# Editing an antibody Fv against a RidA family protein

The target is a RidA family protein from the Terrabacteria group: MPLEDKATRLRIMREIAKYDMDTSLMNCSVINGVVYIDGRVSPMRSAGAPTDLRRVFENLEDTFRGMRDIQDVVIAVAYDTS

The starting heavy (HC) and light (LC) chains, each numbered sequentially: VH: QVQLQESGPGLVKPSETLSLTCTVSGGSISSSDYSWGWIRQPPGKGLEWIGSIRDSGVSNYNPSLKSRVTISVDTSKNQFSLKMNSMTAADTAVYYCARLSTRRRGSDYYSSMLPFEYWGQGTLVTVSS VL: QSALTQPPSVSGAPGQRVAISCTGSSAFNFSLIKVHWYQQLPRTAPKLLIYGNDKRPSGVPDRFSGSQSGTSASLVITGLQPEDEADYFCQSFDLSLFARVFGTGTKVTVL

This is the structural model for those sequences.
Amino acid sequence: MPLEDKATRLRIMREIAKYDMDTSLMNCSVINGVVYIDGRVSPMRSAGAPTDLRRVFENLEDTFRGMRDIQDVVIAVAYDTS
Amino acid sequence: QVQLQESGPGLVKPSETLSLTCTVSGGSISSSDYSWGWIRQPPGKGLEWIGSIRDSGVSNYNPSLKSRVTISVDTSKNQFSLKMNSMTAADTAVYYCARLSTRRRGSDYYSSMLPFEYWGQGTLVTVSS
Amino acid sequence: QSALTQPPSVSGAPGQRVAISCTGSSAFNFSLIKVHWYQQLPRTAPKLLIYGNDKRPSGVPDRFSGSQSGTSASLVITGLQPEDEADYFCQSFDLSLFARVFGTGTKVTVL
């Protein structure tokens, strides 16, 4: 993996980590600035954790597309219900 | 209203390099909401994505063409360009530039892949001796 | 070499319904990775017709609709009109190539 893609992936994972949700079954890949996120994401039971995970990833996609090093974003995540 | 205009030679000799430019008007190429792409279509045949680029210079290419293609951007001229080396008769096609659309927050939103929302008129490139 | 297969042609009389399929390999799931459709009138550039499986851009008549059932997507034209005679292409993202791919294309003929 090119160093730029590795750095981009870390930035993306940092942005995702700002939300209190279960991403243990989620995968994130970056190839030539193209972000691909798949797998499963589940809500957390803690107070203040988001319940509309689809909305969270819509907001995250908007954030990612604002980053200069990101060419494109493909979100293919399955959202579990609690 | 954004418009895209392809320019470049209509005739290229075999083994030479194709060089095309897409000029963007009615909008800025320096946008976090868009990527910029090249697509081609051999006469009477289907569409083939060539590659895409951001204003930052980050690019992604169709693996089948990657070894001979370079896409570049010139934000000061509001343009992006295609160079394709080692042209052959099989590369005869209409070449289109296009904007890959990002869905704006709060109106019409989807999350998995950008469509090609706006296309240039296309320019025919013939490879002939 | 496209991973998205469409019938080469379909035809119908004015007023009829036609359907165009776009079939991917078993690696596709269109509920997760969306398909887009383009209309290409003769001697013109393609135009975005349907995006995100089933959404119409402004200016596209509601007689055009899209749907999906996992590895297959469909574009339906109801009330077929002479101006609908065109080539139609689906487009999605091929995960094995990590690339944008267009379907093989379908010519719609209005009889």

Every structure and binding outcome here comes from a computed prediction rather than a measurement.

## Step 1: HC L100R

The HC L100R variant is predicted to bind the target more avidly than the starting design. In CDR-H3, Leu100 has no stable target contact, whereas arginine forms a salt bridge with target Asp72 and hydrogen-bonds to the backbone and side chain of target Gln71. HC Met113 also settles against that aspartate, while some CDR-H1 and CDR-H2 contacts disappear. The new charge pair probably drives the gain, and this variant becomes the parent sequence.

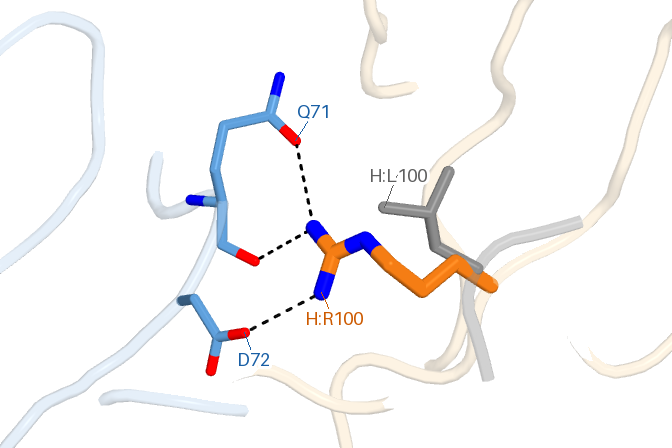
HC L100R is shown with the old side chain in gray, the new in orange, and target Gln71 and Asp72 in blue. Dashes in these pictures mark polar contacts in a single prediction; the description keeps to bonds found in a majority of the models.

## Step 2: HC R103Y

Judged against the parent sequence, the predicted hold of HC R103Y is looser. Arg103 in CDR-H3 only grazes target Asp62, Arg65 and Gly66, and the variant cannot be placed reliably. Such faint contacts do not explain the loss, and the edit is dropped.

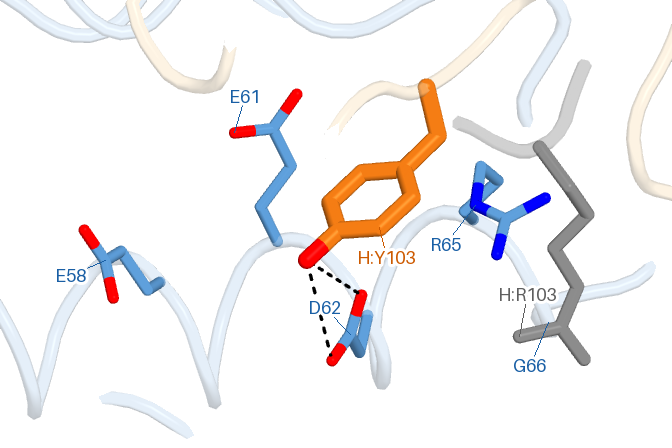
HC R103Y appears with target Asp62, Arg65 and Gly66.

## Step 3: LC R100D

Should LC R100D be adopted, the target is expected to be held far more weakly. This CDR-L3 arginine lies just within reach of target Asp72. The variant's pose is uncertain, but a second carboxylate there would plausibly be repelled. Arginine stays.

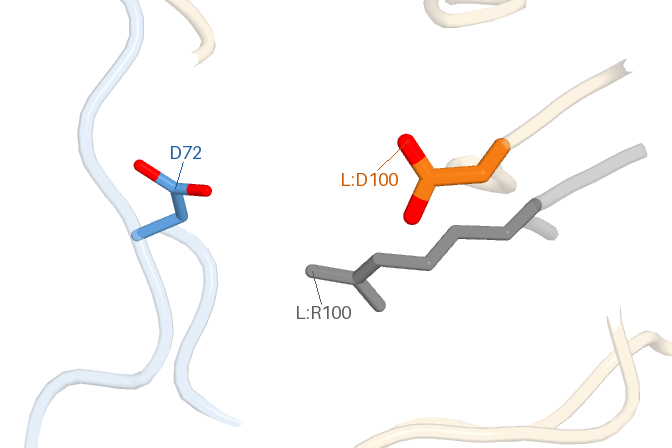
LC R100D is shown with target Asp72.

## Step 4: HC R104D

The HC R104D variant is predicted to bind less avidly than the parent sequence. Arg104 in CDR-H3 forms salt bridges with Glu61 and Asp62 on the target helix, while lying against the like-charged target Arg65. Aspartate might suit that arginine, but facing two acids probably costs more. The edit is discarded.

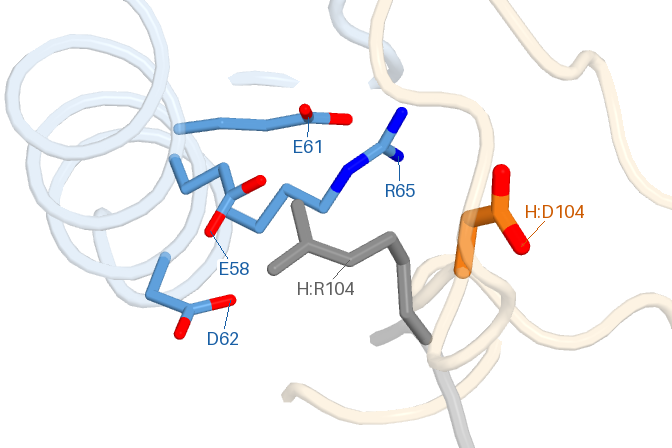
HC R104D appears with target Glu61, Asp62 and Arg65.

## Step 5: LC L32S

With LC L32S, the modelled hold is far looser than that of the parent sequence. Leu32 in CDR-L1 rests on target Val74 and Ala76. Serine gives no dependable pose and is probably too small and polar to cover this hydrophobic patch, so leucine remains.

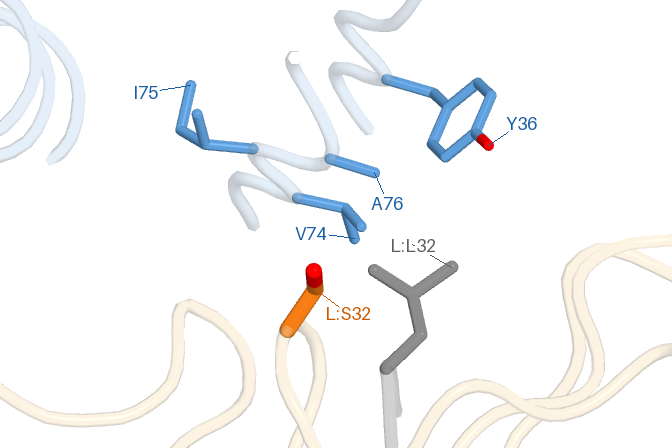
LC L32S is drawn with target Tyr36, Val74 and Ala76.

## Step 6: HC L114E

Should HC L114E be adopted, the target is predicted to be held about equally tightly. Leu114 in CDR-H3 only brushes target Arg65 and Asp72, and glutamate finds no lasting partner. Little seems lost or gained, and the parent sequence stands.

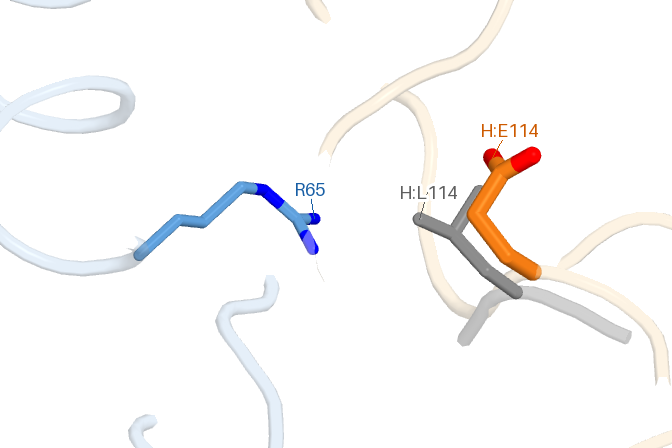
HC L114E is shown with target Arg65.

## Step 7: HC R54D/S56Y

The HC R54D/S56Y variant is expected to bind far less avidly than the parent sequence. Both CDR-H2 residues normally hydrogen-bond to the backbone of a target loop, Arg54 at target Met67 and Ile70, and Ser56 at target Arg68. Aspartate cannot donate such bonds and tyrosine may crowd the loop, but their effects cannot be separated here. Neither is kept.

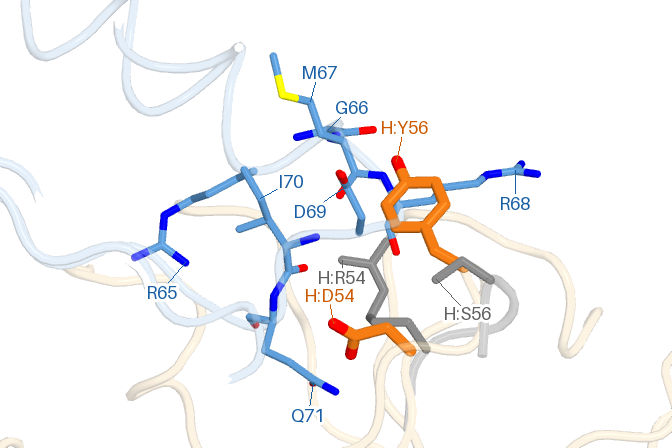
HC R54D/S56Y is overlaid on the parent pose, with target Arg65 through Gln71.

## Step 8: HC S111L/LC F98D

Against the parent sequence, HC S111L/LC F98D has a much looser predicted hold. Ser111 in CDR-H3 hydrogen-bonds to the backbone of target Ile75, and Phe98 in CDR-L3 covers target Ile31 and Val34. Losing the hydroxyl or putting a charge on that nonpolar surface could each be responsible. Both edits are dropped.

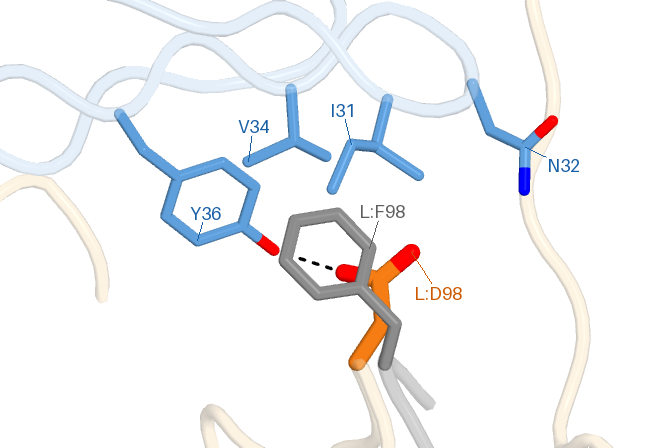
LC F98D appears with target Ile31, Val34 and Tyr36.

## Step 9: HC S112D/LC F98H

Adopting HC S112D/LC F98H is predicted to weaken the hold on the target. Ser112 in CDR-H3 bonds through its backbone to target Arg65, so aspartate would add charge near an already acidic helix. Histidine keeps a ring at LC 98 but is more polar than phenylalanine. That ring may explain why the loss is smaller than in step 8, although the accompanying edits differ. The parent sequence is unchanged.

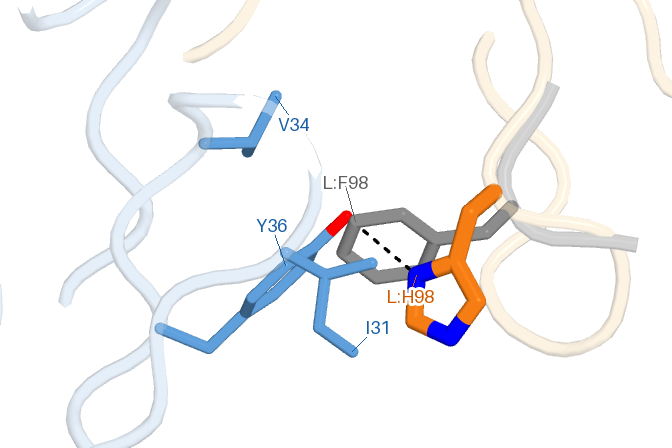
LC F98H is drawn with target Ile31, Val34 and Tyr36.

## Step 10: HC V58L/LC L32D

The HC V58L/LC L32D variant is predicted to bind far less avidly and is set aside. Val58 in CDR-H2 touches target Asp69 and bonds through its backbone to target Gln71. A charge at LC 32, facing target Val74 and Ala76, is a likely liability given step 5, though the larger HC leucine may contribute.

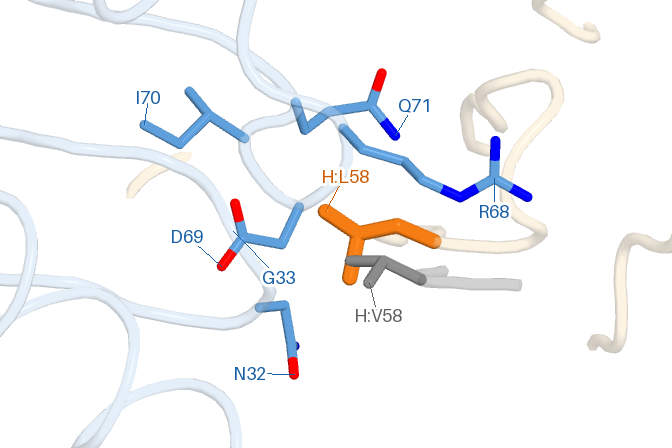
HC V58L is shown with target Asn32, Asp69 and Gln71.

## Step 11: HC S32G/M113A

The computed hold of HC S32G/M113A is far looser than that of the parent sequence. Ser32 in CDR-H1 skims target Arg65, Gly66 and Arg68, while Met113 in CDR-H3 lies against target Asp72. Alanine may leave a cavity, and glycine may make its loop too flexible. Neither edit is isolated, and neither carries forward.

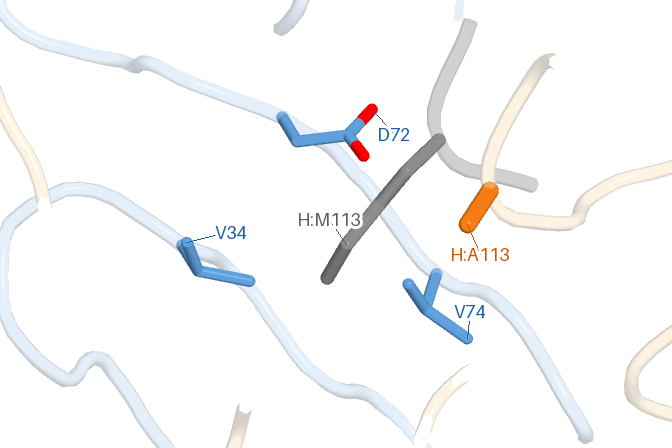
HC M113A appears with target Val34, Asp72 and Val74.

## Step 12: HC I53F/R100K

With HC I53F/R100K, the target is expected to be held more tightly. Lysine keeps the salt bridge to target Asp72 and the bond to the backbone of target Gln71, but gives up the bond to its side chain. Position 53 in CDR-H2 hardly reaches that glutamine before or after. Elsewhere, HC Ser52 gains hydrogen bonds to target Gln71, and HC Ser111 bonds to target Glu61. The loops may fit better, though neither edit alone can be credited. This variant becomes the parent sequence.

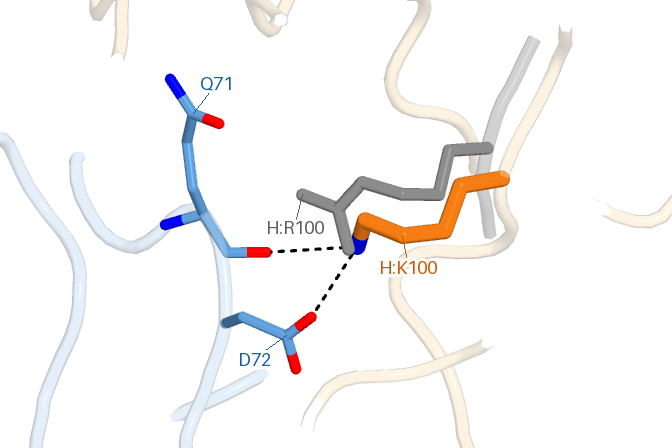
HC R100K is drawn with target Gln71 and Asp72.

## Step 13: HC R54E

The HC R54E variant is predicted to bind far less avidly than the parent sequence. Arg54 hydrogen-bonds to the backbone of target Met67 and Ile70 and lies along target Arg68 and Gln71. Glutamate, like aspartate in step 7, offers backbone carbonyls no donor, which probably explains the loss. Arginine is retained.

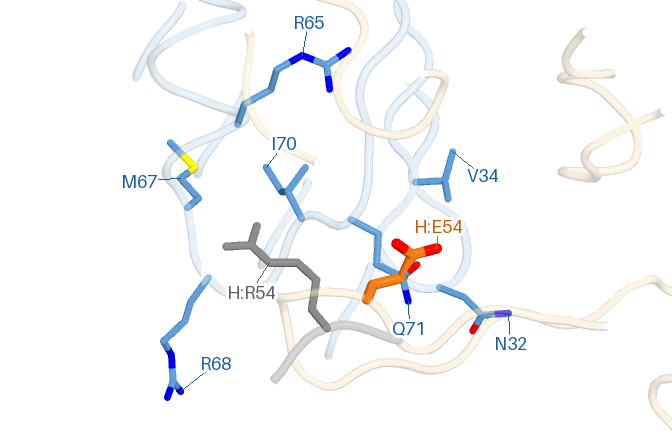
HC R54E is overlaid on the parent pose, with target Met67, Arg68, Ile70 and Gln71.

## Step 14: HC Y109F/LC R100P

Judged against the parent sequence, HC Y109F/LC R100P has a far looser modelled hold. Tyr109 in CDR-H3 rests on target Glu58 and Glu61, hydrogen-bonding to the latter, and LC Arg100 now pairs with target Asp72. Phenylalanine lacks the hydroxyl, while proline removes the charge and may distort CDR-L3. Step 3 makes the LC edit a suspect without proving it. Both are discarded.

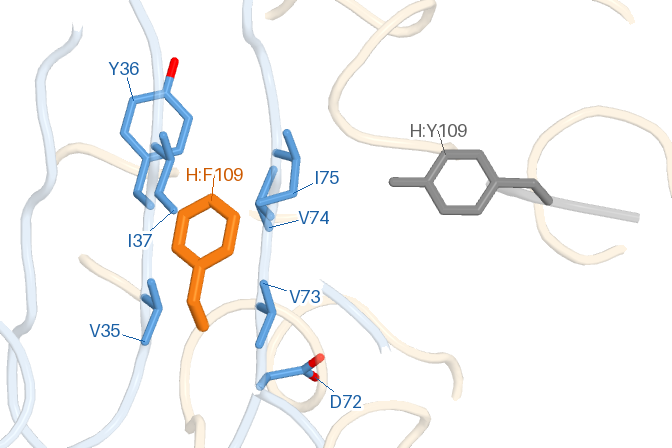
HC Y109F is overlaid on the parent pose, with target Tyr36 and Asp72 through Ile75.

## Step 15: HC L114I

Should HC L114I be adopted, the target is predicted to be held more tightly. Both isomers lie against target Arg65 and bond through their backbone to target Asp72. The differences arise elsewhere: LC Phe93 reaches target Tyr36 and LC Phe98 reaches target Ser29, while the hydrogen bonds gained in step 12 disappear. Branching nearer the backbone may shift CDR-H3 and improve LC packing. The edit joins the parent sequence.

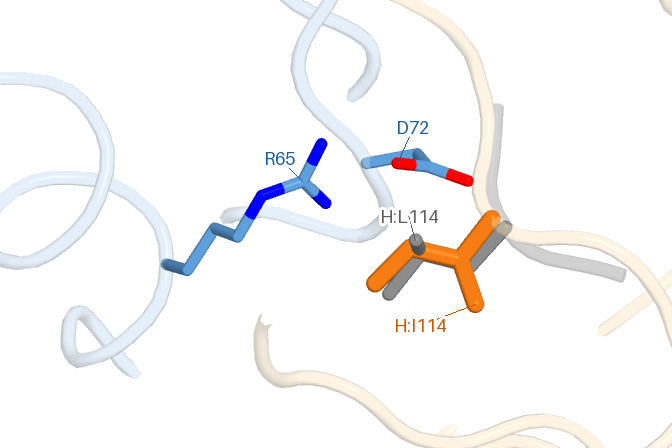
HC L114I is shown with target Arg65 and Asp72.

## Step 16: HC I114R

The HC I114R variant is expected to bind far less avidly than the parent sequence. Its pose is unresolved, but it would put a long cation where isoleucine meets target Arg65. Since glutamate is tolerated here in step 6, repulsion or crowding is a likelier cause than polarity alone. Isoleucine stays.

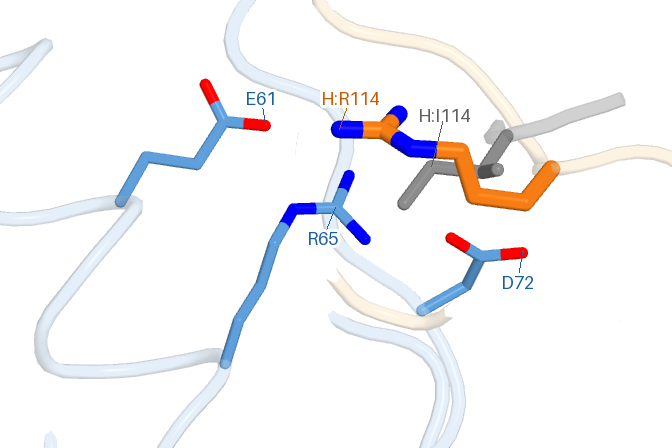
HC I114R appears with target Glu61, Arg65 and Asp72.

## The final design: HC I53F/L100K/L114I

The best design overall comes from step 15: VH: QVQLQESGPGLVKPSETLSLTCTVSGGSISSSDYSWGWIRQPPGKGLEWIGSFRDSGVSNYNPSLKSRVTISVDTSKNQFSLKMNSMTAADTAVYYCARKSTRRRGSDYYSSMIPFEYWGQGTLVTVSS VL: QSALTQPPSVSGAPGQRVAISCTGSSAFNFSLIKVHWYQQLPRTAPKLLIYGNDKRPSGVPDRFSGSQSGTSASLVITGLQPEDEADYFCQSFDLSLFARVFGTGTKVTVL

It is predicted to bind far better than the starting design, with moderate confidence in the modelled interface.

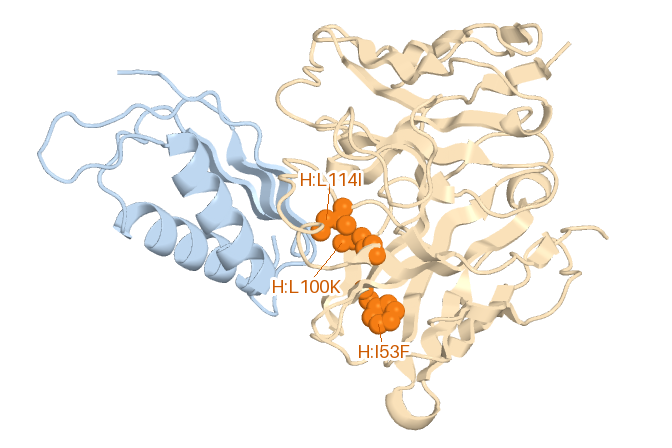
The final complex shows the target in pale blue, the binder in pale orange, and the HC I53F/L100K/L114I side chains as orange spheres.

## What this target wants from a binder

The predictions favor positive side chains at HC 100 and LC 100 for target Asp72, and a long hydrogen-bond donor, HC Arg54, for the neighboring target loop. Along the target's acidic helix, they favor keeping HC Arg104, with HC Tyr109 packed nearby.

The nonpolar surface around target Ile31, Val34, Tyr36, Val74 and Ala76 appears to need hydrophobic cover, supplied by LC Leu32, Ile33, Phe93, Leu95 and Phe98, with HC Met113 alongside. Of these, only LC Leu32 is tested alone. At HC 114, isoleucine is preferred.

The predictions argue against acids at HC 54, HC 104 and LC 100, small polar residues at LC 32, and arginine at HC 114, beside target Arg65.